# A minibinder interface with phloem 2-like A9

The target was protein phloem 2-like A9 from grapevine (Vitis), or possibly one domain of it. Its site combined strands rich in aromatic side chains with neighbouring loops and the N-terminal segment.

Target sequence: MSSTTPHHDAEEPPQLQSKDGKLMATFNPRQLNVIWGRDPRYWKMPEKNSGGPAELLQVCWLEVSGSVPIRSAPIGTKFKITFQVSFKSDAFGWNNCPVYVMAKFGKKGKYTWTKISLRTDNSQPTNILPPDGLEIVTKEATTANVNDTIYFGLYEVWSGKWKGGLELHNAMVEQINNK

Starting binder, a helical design of 76 residues: QLSIEEQILIVFEKFLKVIEKIEKVEESSEEYEEYEEELMELFEIILNLLDDIDDDEDRSEVRSSLTAQRQASSSQ

Backbone model:
Amino acid sequence: MSSTTPHHDAEEPPQLQSKDGKLMATFNPRQLNVIWGRDPRYWKMPEKNSGGPAELLQVCWLEVSGSVPIRSAPIGTKFKITFQVSFKSDAFGWNNCPVYVMAKFGKKGKYTWTKISLRTDNSQPTNILPPDGLEIVTKEATTANVNDTIYFGLYEVWSGKWKGGLELHNAMVEQINNK
Amino acid sequence: QLSIEEQILIVFEKFLKVIEKIEKVEESSEEYEEYEEELMELFEIILNLLDDIDDDEDRSEVRSSLTAQRQASSSQ
């Protein structure tokens, strides 16, 4: 049944890799949920398999999200979430307009979030949001291991400001060392 | 008993009211930090309620309604 909504739904699961027994999941833009992503007034989604970014033309409501199932992780396992973006020379609306990266482990989990102030002066070819990654940790289950899902997103839904000229390259969820 | 959709609309109304409050306080103030935390908690509730809608089309329609309402309130 075809959808008539203006939103882009993730088309396929992320590319999963295991490095030294640790998960690394990479999401290209078409593997993410992009609110207003099917409306060419607001977003330009890349052609499938082009390797190009999704281009935010303009929105008031910035919402990009994804999820990845985690299998048999010990309680206390840490994951890091990042988005990789860049800004076109005509980017606008980002001054004094911080964005948030949010994530939780499990549908019943509590979101962890961090606030990011963006700089669009092109001092870097791309930006990692947040710069050190948002960290989340697996929590209690009925066993020492957890089977559940990480839910995450990039949000600016508060300001009511029009903003644009952001290019979304990917999101990444990776398991990091416990310490 | 309220439907999930009705619960979302109630929480969203509160969310919009807190946005109006935070716009009136200094970014460096303790009140700003308190409102910011409240906004994030309300948005978390909205996201969780949206996830509880079983029908993909119904969930998408509610999301479209919320986002369209926000964009309309920001226009001239």

All structures and binding effects described here were computed predictions, not measurements.

At the start, binder helix 2 lay across the target's Tyr100, Met102, Tyr111, Trp113, Tyr155 and Trp158. Helix 3 ran past the target's N-terminal segment, Ile35, Trp36, Trp61 and Glu63, while helix 1 reached Trp61 and Trp158. In each round, a script replaced residues in the working design, the best binder so far, and the variant was compared with it.

## Helices 2 and 3 at the aromatic surface

Round 1 tested Leu39Lys in helix 2, where the leucine rested against target Trp158. After this replacement, the binder was predicted to bind about as before, and the working design was kept. The lysine still touched Trp158 and added a hydrogen bond to target Tyr100. Its long hydrocarbon stem probably stood in for leucine, while the new bond brought no evident gain.

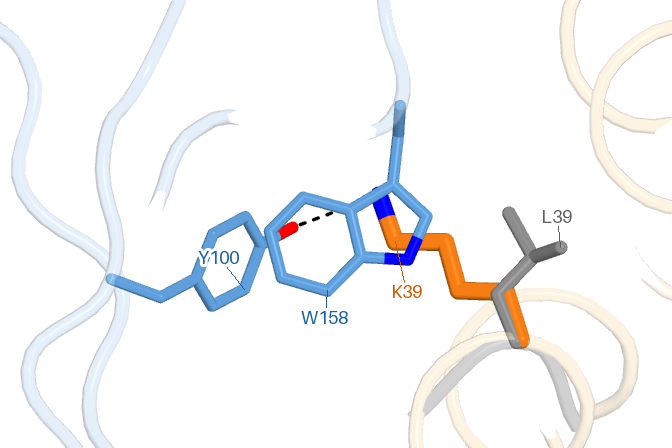
Leu39Lys beside target Tyr100 and Trp158, with the old side chain gray, the new one orange and target residues blue. The close-ups each come from a single predicted structure, whose polar contacts are dashed; the text follows the consensus of the predictions, so the two can differ.

Round 2 combined Met40Glu + Arg63Phe. Binder Met40 lay among target Tyr100, Met102, Trp113 and Trp158, and binder Arg63 touched target Ile35 and formed a salt bridge with target Glu63. Taken together, the replacements appeared to disfavor binding strongly in the prediction and were discarded. The variant could not be placed reliably on the target. Burying a carboxylate in methionine's hydrophobic pocket was a plausible cause, although the salt bridge had also been removed.

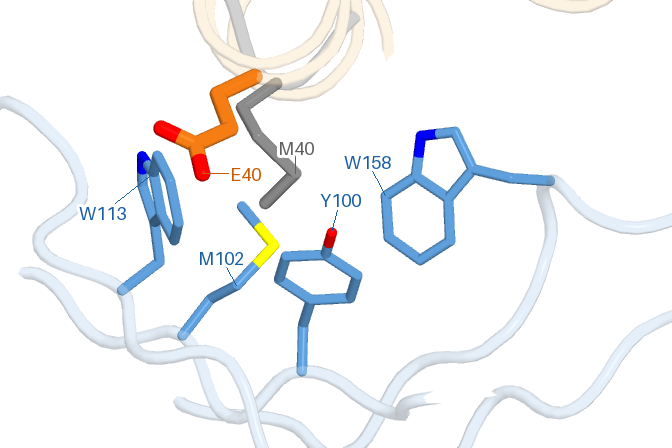
Met40Glu with target Tyr100, Met102, Trp113 and Trp158, the variant laid onto the earlier design's pose.

Round 3 isolated Arg63Phe, again removing the arginine that paired with target Glu63. Placed in the working design, it shifted predicted binding unfavorably and was not kept. The ring touched target Ile35 and Glu63 but offered the carboxylate no polar partner, the likely cost. This setback was smaller than in round 2, suggesting that Met40Glu had done additional harm.

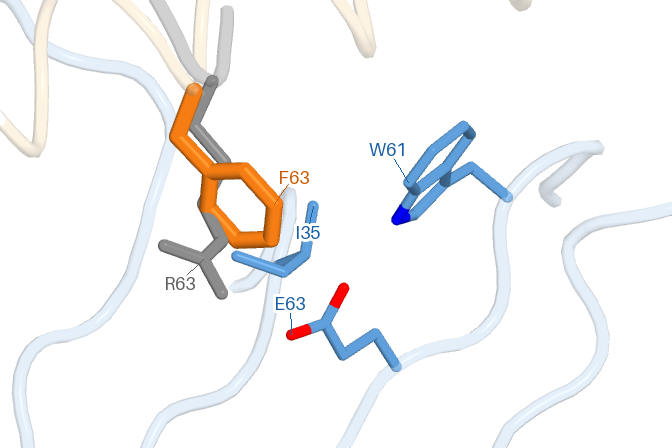
Arg63Phe with target Ile35, Trp61 and Glu63.

## Helix 3 at Trp36 and Trp61

Round 4 examined Thr67Lys. The threonine had hydrogen-bonded to target Trp36 and touched both that ring and Trp61. The variant's predicted binding was judged better, and it became the working design. Lysine gave up the hydrogen bond but lay along both tryptophans and reached target Cys60. Elsewhere, binder Ser60 gained a hydrogen bond to target His7 as binder Ser64 lost one. Greater reach may have helped, but with several contacts rearranging, the source of the gain was uncertain.

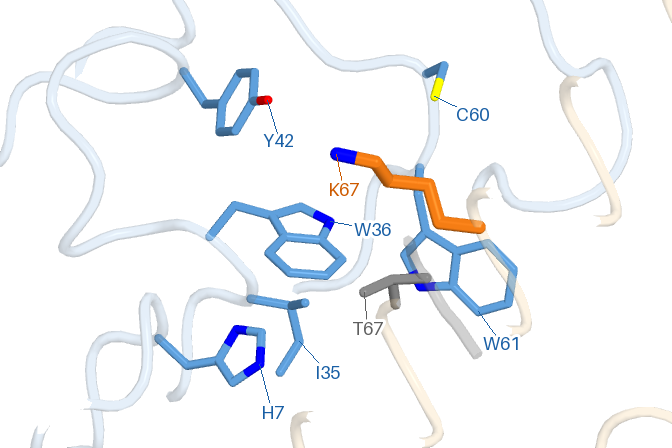
Thr67Lys among target Trp36, Tyr42, Cys60 and Trp61.

Round 5 paired Arg63Tyr + Ser64Glu. The arginine still held its salt bridge to target Glu63, whereas the serine only grazed target Trp36. Introducing the pair was predicted to raise binding, and both replacements were carried forward. Binder Tyr63 nestled against target Ile35, Trp36 and Trp61 and hydrogen-bonded to Glu63, while binder Glu64 hydrogen-bonded to Trp36. Unlike phenylalanine, tyrosine could supply both an aromatic face and a partner for the carboxylate, though the round did not separate the two replacements.

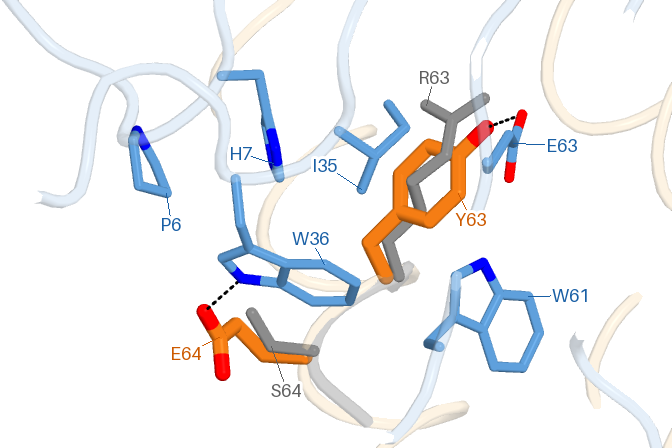
Arg63Tyr + Ser64Glu with target Ile35, Trp36, Trp61 and Glu63.

## Contacts across the three helices

Round 6 tested Ile19Arg + Glu57Gln. In helix 1, Ile19 leaned on target Trp158; in helix 3, Glu57 brushed target Thr4 and Thr5. Swapped into the working design, the pair impaired predicted binding and was dropped. Both new residues kept similar contacts, but binder Glu64 lost its hydrogen bond to target Trp36. Arginine may have suited the hydrophobic setting less well than isoleucine, though the contacts gave no clear explanation.

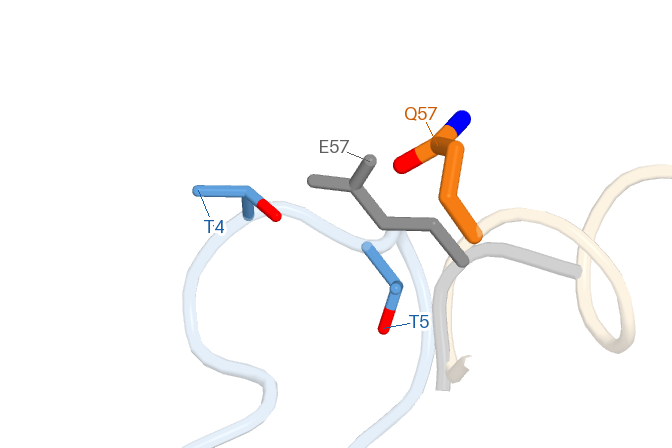
Glu57Gln beside target Thr4 and Thr5.

Round 7 made Glu44Gly in helix 2, removing a side chain that touched target Lys110 and Tyr111 and hydrogen-bonded to the Tyr111 backbone. After the replacement, the modelled binder likely bound much as before, so the working design stood. Glycine made only faint contact with target Met102 and Tyr111. The glutamate's interactions therefore seemed dispensable, perhaps because water could replace them.

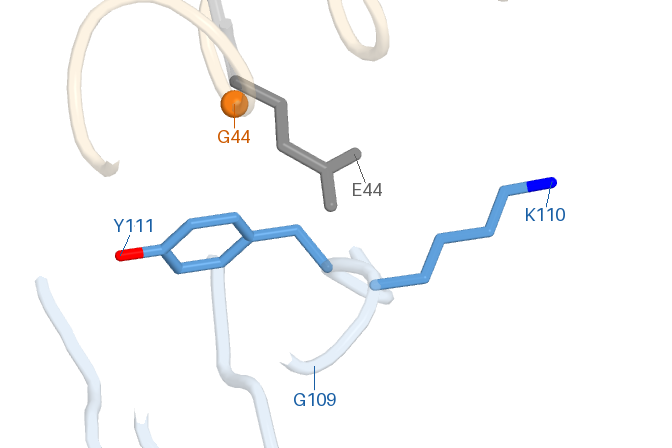
Glu44Gly near target Gly109, Lys110 and Tyr111.

Round 8 combined Phe43Met + Glu57Leu. Binder Phe43 sat among target Met102, Tyr155, Val157 and Trp158, while Glu57 skimmed target Thr4 and Thr5. Together, the replacements appeared to disfavor computed binding and were not retained. Methionine kept Val157 and Trp158 and touched target Trp61, but lost Met102 and Tyr155; the leucine remained peripheral. A flexible chain probably filled the hollow less well than a flat ring, although neither replacement was tested alone.

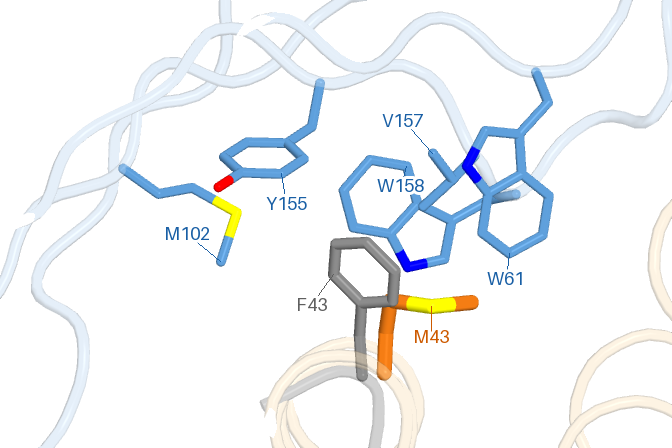
Phe43Met among target Trp61, Met102, Tyr155, Val157 and Trp158.

Round 9 tested Glu64Ala + Lys67Asn. Binder Glu64 hydrogen-bonded to target Trp36, and Lys67 by now touched target Trp36 and Cys60 and hydrogen-bonded to Tyr42. In the working design, the pair left predicted binding about where it was and was not adopted. Alanine scarcely reached Trp36, and asparagine retained only its contact with that ring. Neither hydrogen bond, nor lysine's charge, seemed essential, which pointed indirectly to Tyr63 as the main contributor in round 5.

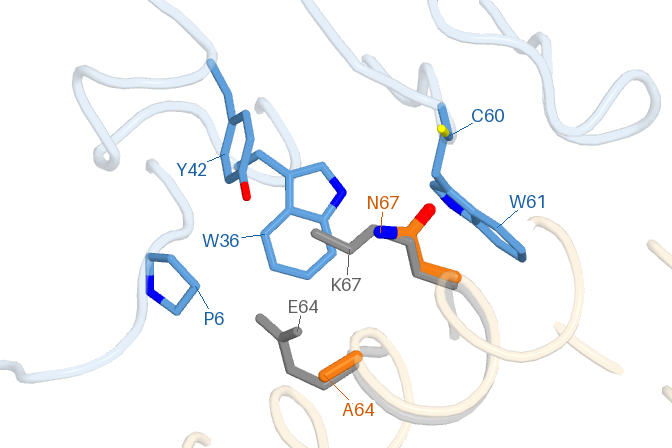
Glu64Ala + Lys67Asn near target Trp36, Tyr42, Cys60 and Trp61.

Round 10 examined Glu37Ala, at a helix 2 position that only just reached target Trp113. The variant's computed binding was judged equivalent, and the working design was unchanged. Alanine made no persistent target contact, and binder Glu36 lost its salt bridge to target Lys115. Both interactions appeared to matter little here.

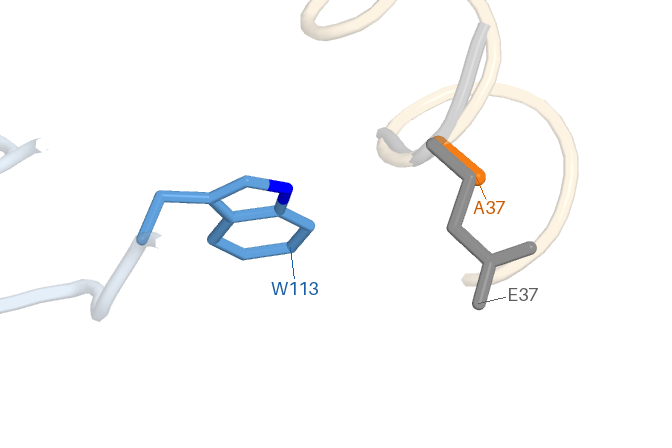
Glu37Ala beside target Trp113.

## The surface around target Glu63

Round 11 paired Tyr63Phe + Lys67Tyr. Binder Tyr63 lay against target Ile35, Trp36 and Trp61 and hydrogen-bonded to Glu63; Lys67 contacted target Trp36, Cys60 and Tyr42. Introducing the pair was predicted to lower binding, and it was set aside. Phenylalanine kept the hydrophobic contacts but lost Glu63, while the new Tyr67 touched Trp36 and Trp61 without bonding to Tyr42. As in round 3, leaving the target's carboxylate without a partner was a likely cost, though the bulk at position 67 may have contributed.

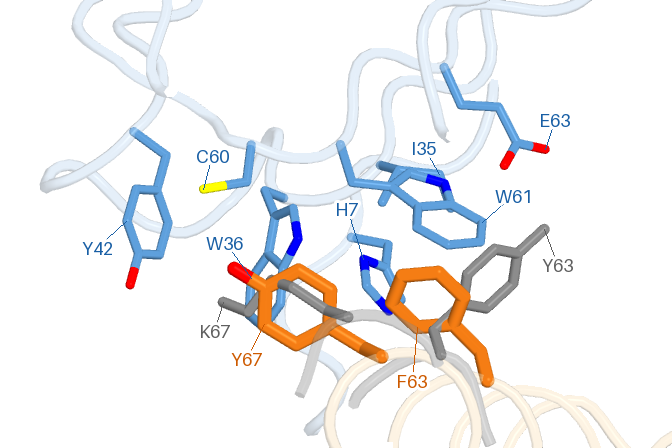
Tyr63Phe + Lys67Tyr among target Ile35, Trp36, Tyr42, Trp61 and Glu63.

Round 12 tested Glu44Leu + Tyr63Trp, replacing the glutamate beside target Lys110 and Tyr111 and the tyrosine bonded to target Glu63. Swapped in, the pair severely impaired predicted binding and was rejected. The binder shifted on the target, leaving the leucine against Tyr111 and the tryptophan against only Trp61. Since position 44 had tolerated glycine, the oversized ring at position 63 was the likelier cause, although leucine was not cleared.

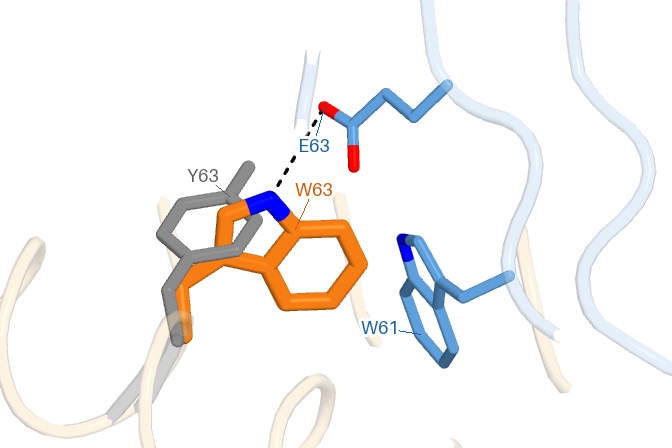
Tyr63Trp with target Trp61 and Glu63, the old binder laid onto the new pose.

## Helix 3 at the target's N-terminal segment

Round 13 made Glu57Asp, shortening the side chain that brushed target Thr4 and Thr5. After this replacement, predicted binding stayed about the same, and the working design was kept. Aspartate formed a hydrogen bond to Thr4, but such a bond at the edge of the site probably gained little over bonding to water.

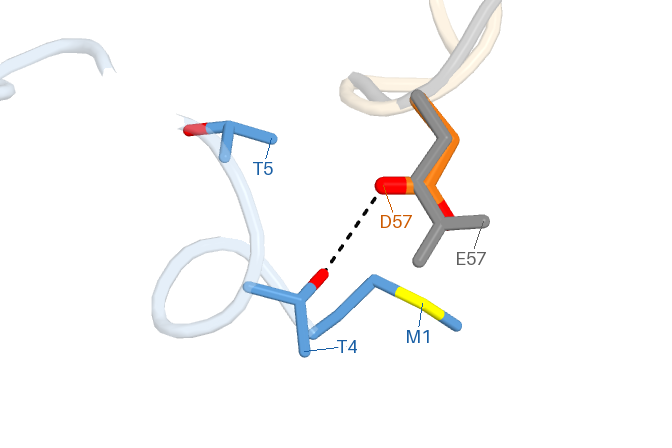
Glu57Asp near target Met1, Thr4 and Thr5.

Round 14 examined Ser60Asn, where the binder's serine touched target Thr5 and hydrogen-bonded to His7. Taken on its own, the replacement appeared binding-neutral in the model and was not carried forward. Asparagine preserved both interactions and also touched target Pro6. Another compact polar side chain could apparently do the same job.

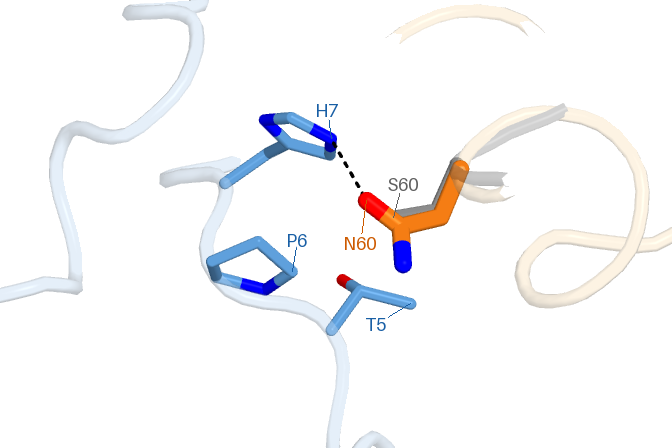
Ser60Asn with target Thr5, Pro6 and His7.

Round 15 tested Ser60Leu at the same contact with target Thr5 and His7. Placed in the working design, it shifted predicted binding unfavorably and was discarded. Leucine lay against target Pro6 and Trp36 instead, and the His7 hydrogen bond disappeared. Set beside the asparagine result, this suggested that the position needed a polar group more than extra hydrophobic surface.

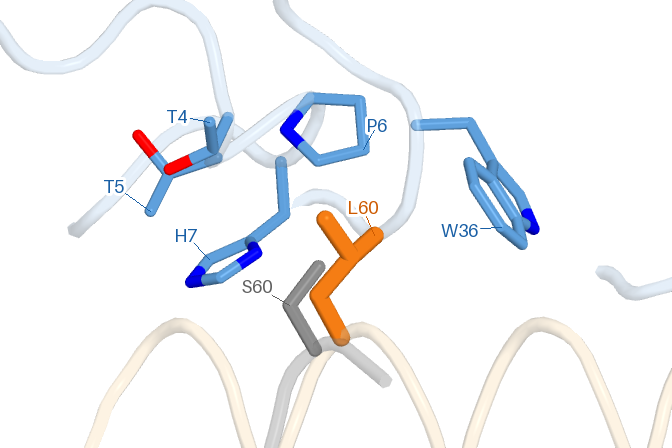
Ser60Leu with target Thr5, Pro6, His7 and Trp36.

## Helices 2 and 3 across the site

Round 16 combined Leu39Thr + Phe43Gln. Both original residues touched target Trp158, and Phe43 also met Met102, Tyr155 and Val157. The variant's predicted binding was judged far worse, and it was dropped. Threonine still touched Trp158; glutamine contacted Val157 and hydrogen-bonded to Trp158 but lost Met102 and Tyr155, as methionine had. A polar amide was probably a poor substitute for the ring, although threonine's weak helix preference could have added to the loss.

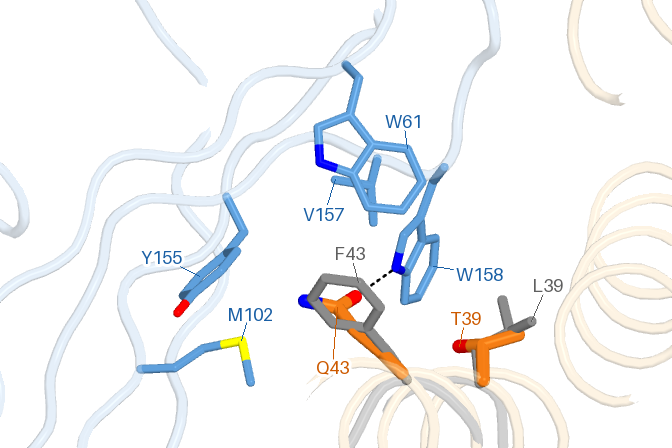
Leu39Thr + Phe43Gln with target Met102, Tyr155, Val157 and Trp158.

Round 17 paired Ser60Leu + Tyr63Trp, replacing the binder's hydrogen-bond partners for target His7 and Glu63. Introducing both was predicted to lower binding sharply, and neither was kept. Leucine only grazed target Thr5, while tryptophan touched Trp61 and Glu63 without a hydrogen bond and lost Ile35 and Trp36. The loss exceeded that from Ser60Leu alone, supporting the inference that tryptophan fitted poorly.

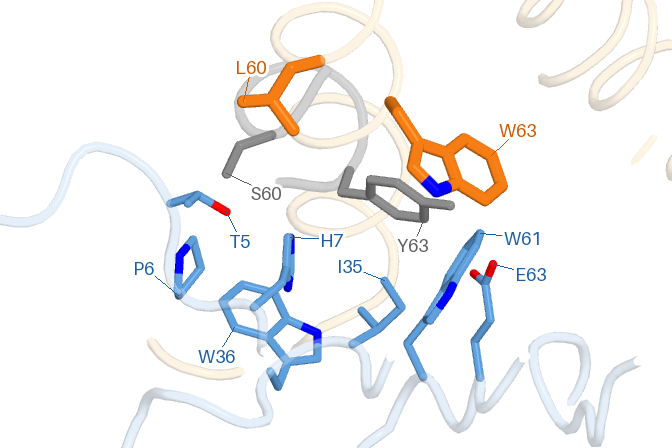
Ser60Leu + Tyr63Trp with target Thr5, His7, Ile35, Trp36, Trp61 and Glu63.

Round 18 tested Glu37Pro + Leu66Lys. Binder Glu37 lay at the fringe of target Trp113, and Leu66 in helix 3 rested on target Trp61. Swapped into the working design, the pair impaired predicted binding and was not retained. Neither new residue held a lasting target contact, and the binder shifted. Because alanine had been tolerated at position 37, plausible causes were proline distorting helix 2, the lost hydrophobic contact with Trp61, or both.

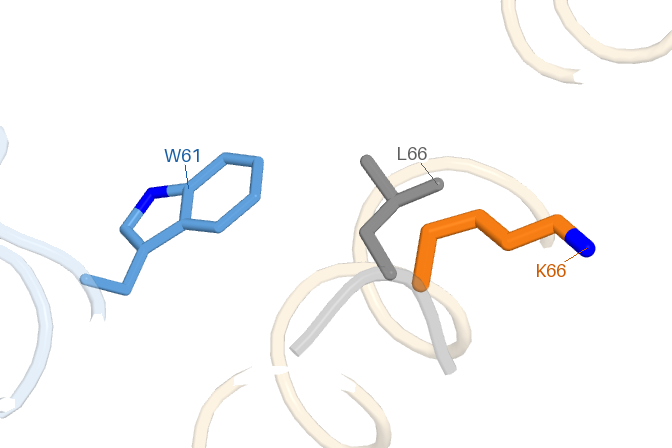
Leu66Lys beside target Trp61.

## The final design and the target's preferences

The best design overall came from round 5 and carried Arg63Tyr + Ser64Glu + Thr67Lys. It was predicted to bind better than the starting design, with a confidently modelled interface.

Final sequence: QLSIEEQILIVFEKFLKVIEKIEKVEESSEEYEEYEEELMELFEIILNLLDDIDDDEDRSEVYESLKAQRQASSSQ

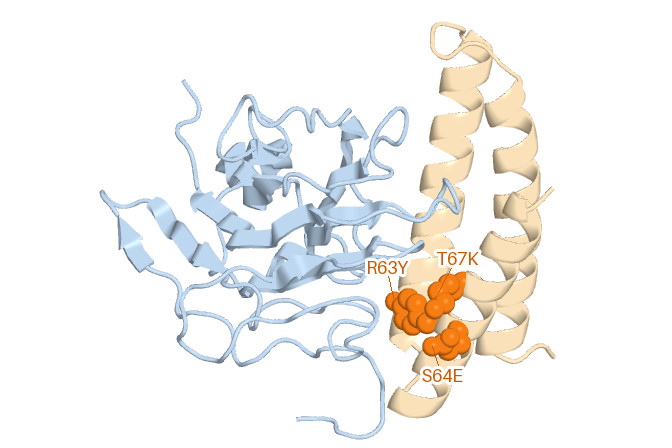
The whole final complex, with the target pale blue, the binder pale orange and side chains that differ from the start as orange spheres.

The predictions favored a hydrophobic centre on helix 2, with binder Met40 among target Tyr100, Met102, Trp113 and Trp158, and binder Phe43 spanning Met102, Tyr155, Val157 and Trp158. On helix 3, they favored tyrosine at position 63, with its ring against target Ile35, Trp36 and Trp61 and its hydroxyl on target Glu63. Binder position 60 suited a compact polar residue able to bond to target His7. Lysine was preferred to threonine at position 67, although asparagine was tolerated alongside Ala64. Binder positions 37, 39, 44 and 57 each accepted a replacement with little predicted effect.

The predictions argued against phenylalanine or tryptophan at binder position 63 and leucine at 60. On the weaker evidence of paired replacements, they also discouraged a charge at 40, loss of the ring at 43, proline within helix 2, and charged substitutes for Ile19 and Leu66, which rested on the target's tryptophans.